A helical minibinder against a Clostridium DUF1659 protein

The starting design is a 75-residue minibinder that lays its first two helices against a DUF1659 domain-containing protein from Clostridium.

Target sequence: MTESILTRLSLEVEYKAGLDKDGKDVFRKFSISNIKEEASDDSIGKLGNAIGSLLDTQIYRVSKATKHEIITF

Starting design: MKKDLNLVGKLLEEFAPPSEIKKQLVLVLEIFERYIKKFDLSIARLTRKYIRKIKSVDSKDDQMRHWFEFVDEIN

Backbone model:
Amino acid sequence: MTESILTRLSLEVEYKAGLDKDGKDVFRKFSISNIKEEASDDSIGKLGNAIGSLLDTQIYRVSKATKHEIITF
Amino acid sequence: MKKDLNLVGKLLEEFAPPSEIKKQLVLVLEIFERYIKKFDLSIARLTRKYIRKIKSVDSKDDQMRHWFEFVDEIN
């Protein structure tokens, strides 16, 4: 029997951080790790969007990253 | 600004475990400080003040109290 157990849930936000010296877009990413598994996709999206709004920046992508442990017994 | 900070605090308070909430709050405030210091040095100094206050306490309740005090102080 094989089971998959969620062990980590993270928010990842990719955003436009401004322009370089040549006028090209600079993109950055931040992660907020160890969010409780009960967090809905809606709540994670709201959190990512709220942080993006704080930075007055263009969010490129909001992602949920998960890690699972696989147990065979 | 104030509305978004309040929402971030409420969501982190709901979904961050006590062992991680300090790190998560500080991470958000450090990103915000880096951004806001280009536009408003007084808010940047206030942000750094509350980063220090949050780091100085160990309970989630005290850390969240400082976060919402920070939100209330922003004009």

On the binder's first helix, Val8, Leu11 and Leu12 meet around Leu47 of a target helix, while Phe15 lies beside the target loop carrying Lys36. The second helix runs from target Asn34, past Ile32 and Phe30 on a strand, to Leu55 and Asp56. All structures and outcomes here are computed predictions, untested by experiment. Each design is compared with the parent sequence, meaning the best one so far.

1. What Val8 to Ala, Leu12 to Arg, Gln24 to Lys and Phe32 to Tyr together produce is far weaker predicted binding, and the parent stands. The variant cannot be placed reliably. In the parent, Val8 and Leu12 cover target Leu47, and Gln24 hydrogen-bonds to the backbone of target Ser33. Shrinking one nonpolar side chain and charging another plausibly spoils this patch, although no mutation is isolated.

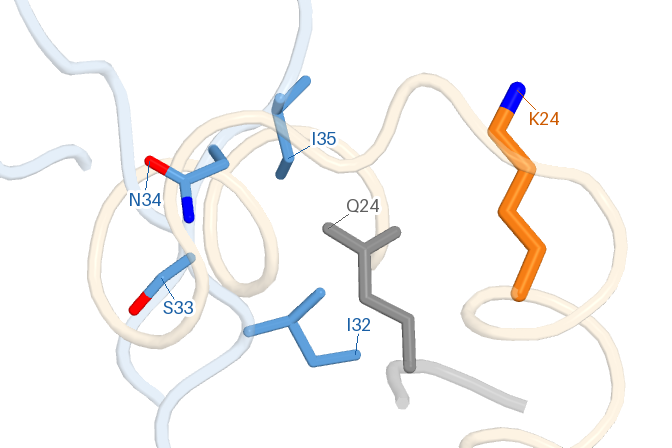
Gln24 to Lys is overlaid on the parent pose near target Ile32, Ser33 and Asn34, with the old side chain gray, the new orange and target residues blue. In every panel, a dashed line is a polar contact in that particular model; a bond that most other predictions lack is treated as absent in the text.

2. Introduce Phe15 to His and what you get is a steep decline in modelled binding, so Phe stays. Its ring rests against target Ile35, Ala39 and Ser43, and its backbone hydrogen-bonds to that of target Lys36. No dependable arrangement emerges with histidine, whose smaller ring is probably too polar for this site.

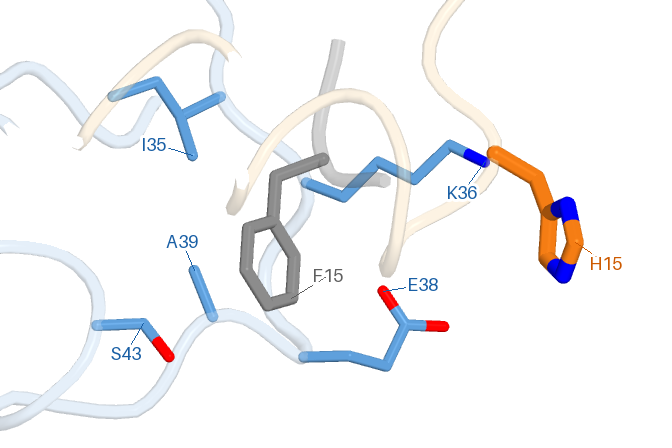
Phe15 to His is overlaid on the parent pose beside target Ile35, Ala39 and Ser43.

3. The variant combining Asp4 to Asn, Phe15 to Arg, Glu20 to Leu and Leu27 to Phe shows much poorer predicted binding and is set aside. Its position on the target is uncertain. Arginine would bring charge to the phenyl ring's site, and leucine cannot reproduce the hydrogen bond from Glu20 to target Asn34, but any of the four may contribute.

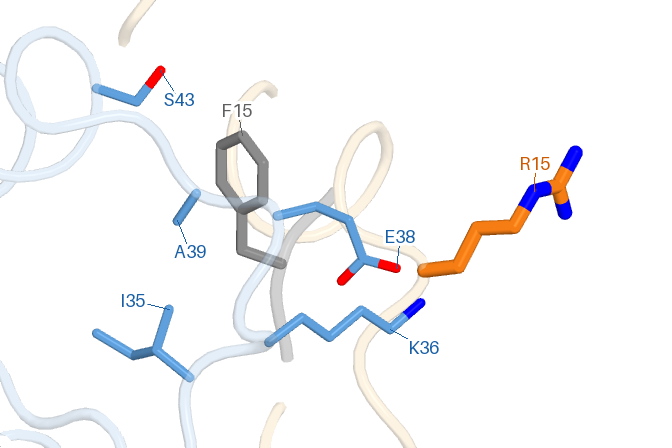
Phe15 to Arg is superimposed on the parent pose near target Ile35, Glu38 and Ala39.

4. If Phe15 to Gln goes ahead, the parent sequence is expected to remain the better binder by far. The fit against target Ile35, Ala39 and Ser43 gives way to no clear binding mode. Taken with histidine, this suggests that the site needs a nonpolar side chain, since both replacements could still offer the backbone hydrogen bond.

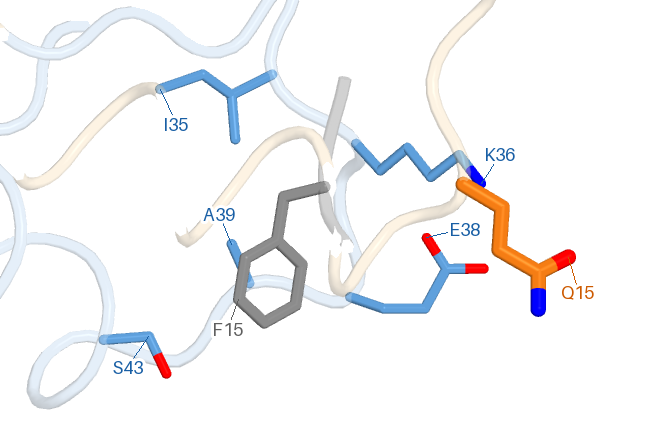
Phe15 to Gln is laid over the parent pose beside target Ile35, Lys36 and Ala39.

5. Seemingly, the Leu7 to Ser variant's computed affinity is about the same as the parent's, and Leu is retained. Leucine lies against target Ala50, which serine only grazes. That contact appears to be peripheral and to contribute little.

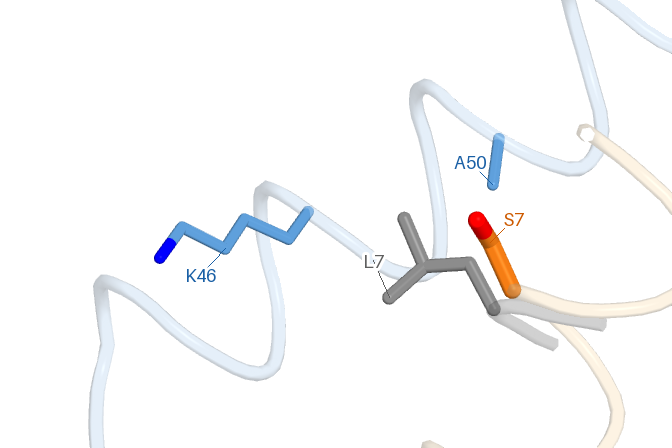
Leu7 to Ser is shown with target Lys46 and Ala50.

6. What Leu11 to Gln produces is weaker predicted binding, so the parent is kept. Leucine leans on target Lys46 and Leu47, whereas the variant's contacts cannot be assigned with confidence. An amide is presumably a poor partner for a leucine and the hydrocarbon stem of a lysine.

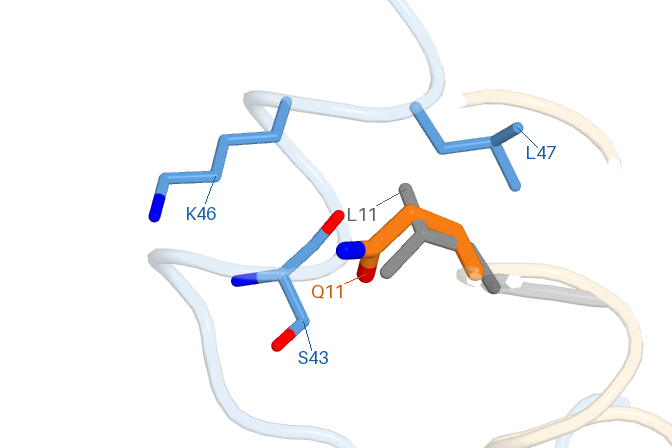
Leu11 to Gln is shown with target Ser43, Lys46 and Leu47.

7. Introduce Ile31 to Arg and what you get is an improvement in modelled binding, making this the parent sequence. Arginine keeps isoleucine's contacts with target Phe30 and Leu55 and adds a hydrogen bond to target Tyr15. Its long stem apparently preserves the packing while its tip reaches a polar partner. Elsewhere, binder Leu27 meets target Phe30, and binder Asp4 and Tyr35 gain hydrogen bonds to target Ser53 and Asp56, respectively.

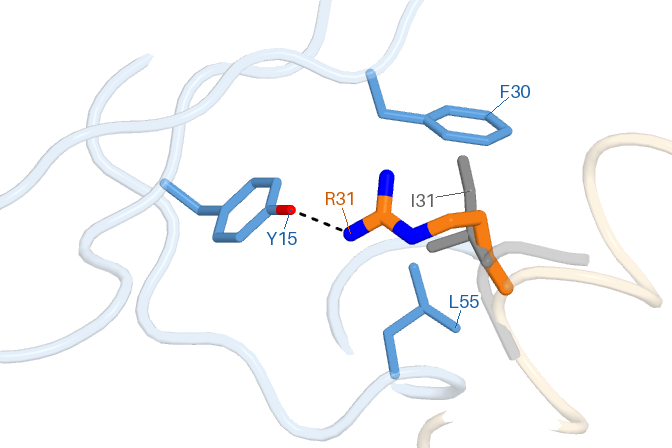
Ile31 to Arg is shown among target Tyr15, Phe30 and Leu55.

8. The Val8 to Ile variant shows better predicted binding and is carried forward. Isoleucine retains the contacts with target Leu47, Ala50 and Ile51 and also reaches Leu54. One extra carbon seems to fill this nonpolar surface more completely, outweighing the loss of binder Tyr35's hydrogen bond to target Asp56.

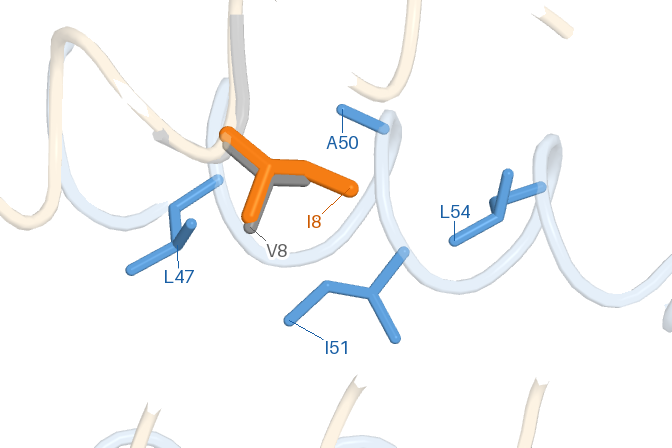
Val8 to Ile is shown against target Leu47, Ala50, Ile51 and Leu54.

9. If Leu11 to Tyr, Phe15 to Tyr, Leu27 to Pro and Val28 to Met go ahead, the parent sequence is predicted to remain much the better binder. Both tyrosines keep their predecessors' contacts, and methionine gains packing on target Phe30, Ile51 and Leu54. However, position 27 loses target Phe30, and binder Asp4 and Leu12 lose packing on the target helix. Proline, lacking a backbone NH, may distort the binder's second helix, though its effect is not isolated.

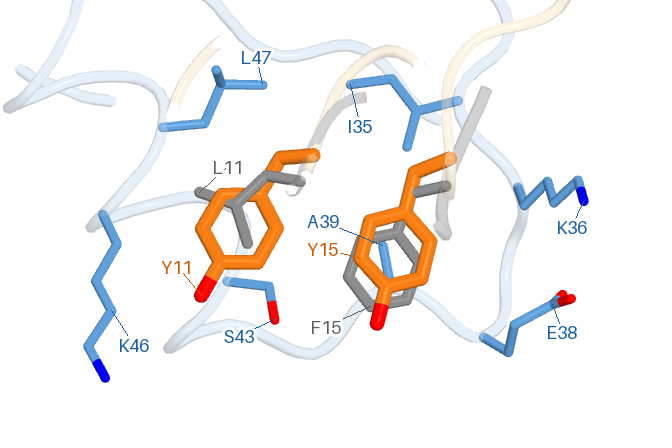
Phe15 to Tyr and Leu11 to Tyr are shown with target Lys36, Ala39, Ser43, Lys46 and Leu47.

10. Seemingly, the Ile8 to Leu variant's computed affinity is far lower than the parent's, so Ile stays. Isoleucine nestles among target Leu47, Ala50, Ile51 and Leu54, but its isomer yields no trustworthy pose. Shape is the likely reason: valine and isoleucine both branch next to the backbone, while leucine branches one carbon farther out.

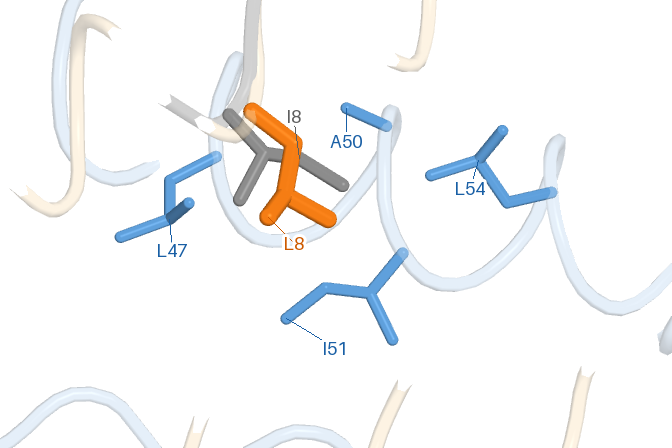
Ile8 to Leu is shown against target Leu47, Ala50, Ile51 and Leu54.

11. What Ala16 to Leu produces is tighter predicted binding, and it joins the parent sequence. In the loop after the binder's first helix, alanine only brushes target Lys36, whereas leucine reaches target Ile35. This nonpolar contact apparently outweighs the loss of binder Gln24's hydrogen bond to the target backbone and of some packing by binder Asp4 and Leu12.

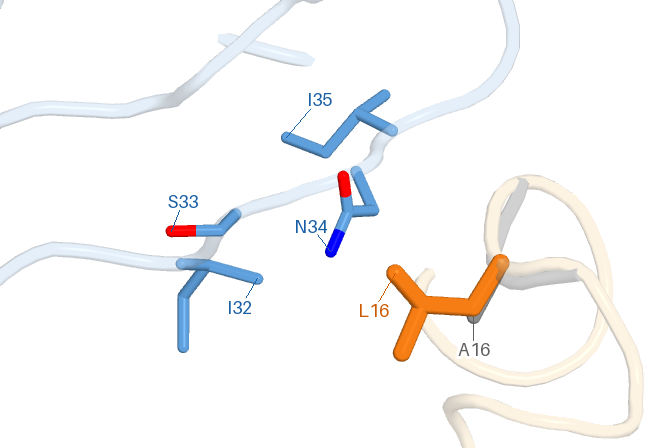
Ala16 to Leu is shown beside target Ile32, Ser33, Asn34 and Ile35.

12. Introduce Glu14 to Leu and what you get is no appreciable shift in modelled binding, so Glu remains. Either residue makes only glancing contact with target Lys36, which may explain the indifference. Hydrogen bonds from binder Gln24 to target Ser33 and from binder Arg31 to target Tyr15 appear in this model without evident benefit; the latter seems to come and go.

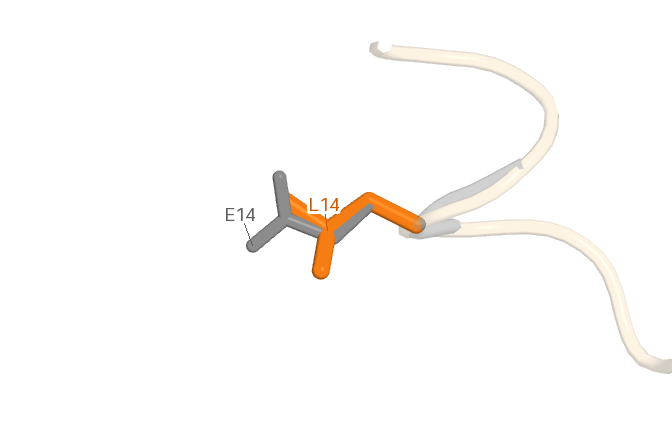
Glu14 to Leu is shown with no target residue near enough to draw.

13. The variant combining Leu7 to Ile, Phe15 to Leu, Val28 to Leu and Tyr35 to His shows better predicted binding, and all four are carried forward. Leu15 keeps the backbone bond to target Lys36 and the contacts with Ala39 and Ser43 while adding Leu47, so an aromatic ring appears dispensable. Leu28 now presses on target Ile51, His35 hydrogen-bonds to target Asp56, and Ile7 stays marginal. Binder Leu11 and Glu14 also engage target Ser43, and binder Phe32 meets target Leu55. No single mutation can take the credit.

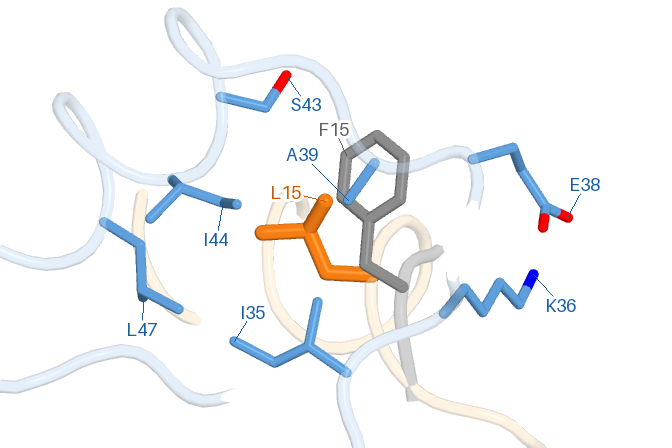
Phe15 to Leu is shown among target Lys36, Ala39, Ser43 and Leu47.

14. If Met1 to Glu, Asp4 to Ala, Glu14 to Ala and Glu20 to Leu go ahead, the parent sequence is expected to remain the better binder. Position 1 hardly meets the target either way. The other three mutations remove side-chain hydrogen bonds to target Ser53, Ser43 and Asn34, respectively, while packing elsewhere is both gained and lost. These polar links may matter collectively, but their separate worth is unknown.

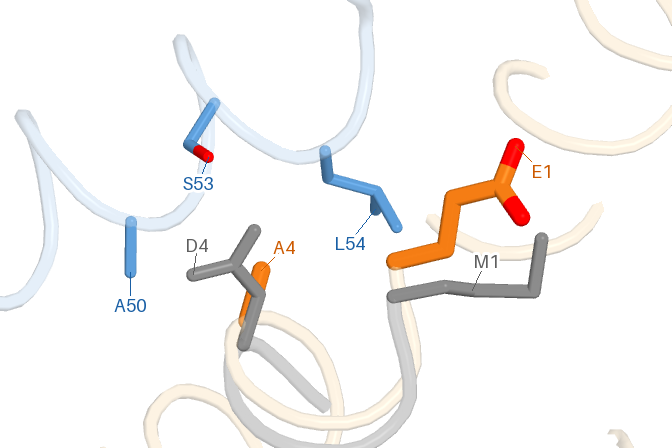
Asp4 to Ala and Met1 to Glu are shown with target Ala50, Ser53 and Leu54.

15. Seemingly, the Leu15 to Pro variant's computed affinity is far lower than the parent's, and Leu is kept. Leucine ties the target's Lys36 backbone to a contact patch on Ala39, Ser43 and Leu47, while the variant finds no convincing placement. Proline probably both shortens this reach and disturbs the end of the binder's helix.

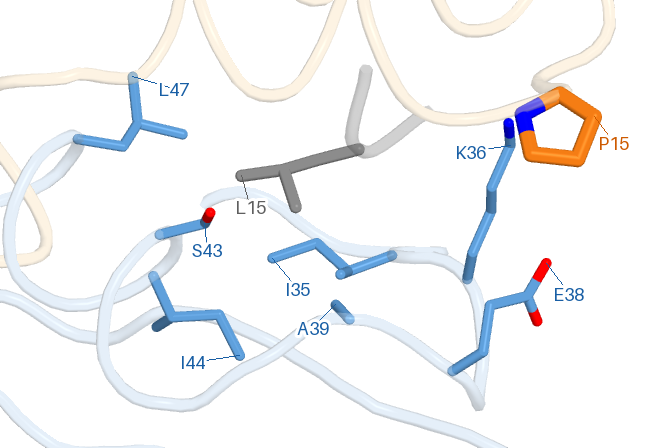
Leu15 to Pro is overlaid on the parent pose near target Lys36, Ala39, Ser43 and Leu47.

16. What His35 to Tyr produces is essentially unaltered predicted binding, so His stays. Both rings lie against target Leu55 and Asp56, but here only histidine hydrogen-bonds to Asp56. That bond appears to add little, suggesting that the gain in design 13 owes more to its other mutations.

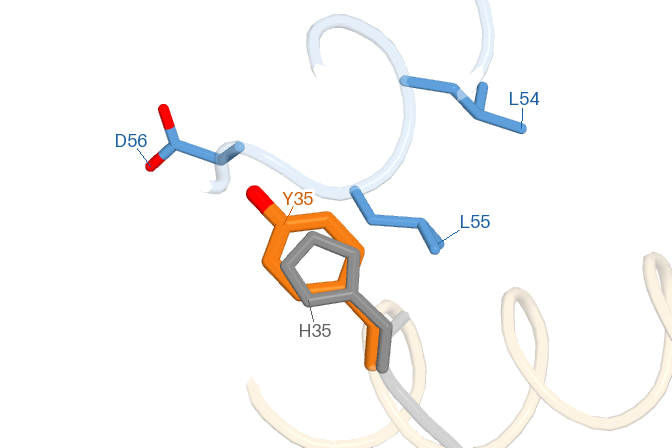
His35 to Tyr is shown with target Leu54, Leu55 and Asp56.

The best overall is design 13, predicted to bind far better than the start and with a confidently modelled interface. Its changed residues are Ile7, Ile8, Leu15, Leu16, Leu28, Arg31 and His35.

Final sequence: MKKDLNIIGKLLEELLPPSEIKKQLVLLLERFERHIKKFDLSIARLTRKYIRKIKSVDSKDDQMRHWFEFVDEIN

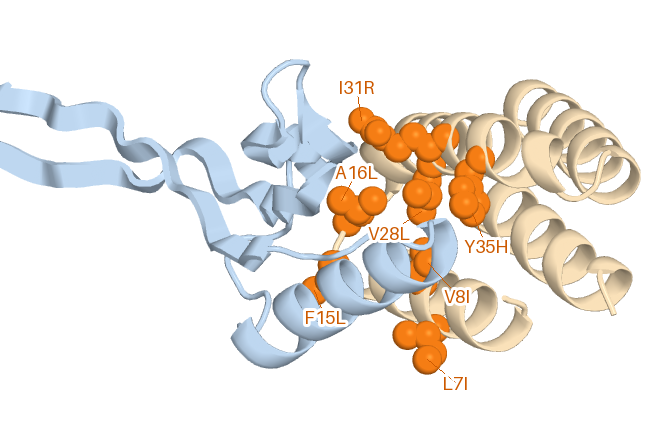
The whole final complex is shown with the target pale blue, the binder pale orange and side chains that differ from the start as orange spheres.

The predictions favor a nonpolar binder face along the target helix from Ser43 to Leu55, carried chiefly by binder positions 8, 11 and 15. Position 8 does best with isoleucine, position 11 prefers leucine to glutamine, and position 15 suits leucine or phenylalanine, with its backbone bonded to target Lys36. Leucine at 16 extends the packing to target Ile35, and arginine at 31 covers target Phe30 and Leu55 while offering a polar tip.

Around this core, the models favor keeping the hydrogen-bonding set of binder Asp4, Glu14 and Glu20, although they tolerate the single mutations tried at 7, 14 and 35. They disfavor polar replacements at 11 and 15, leucine at 8, and proline at 15 and probably elsewhere in the contacting helices.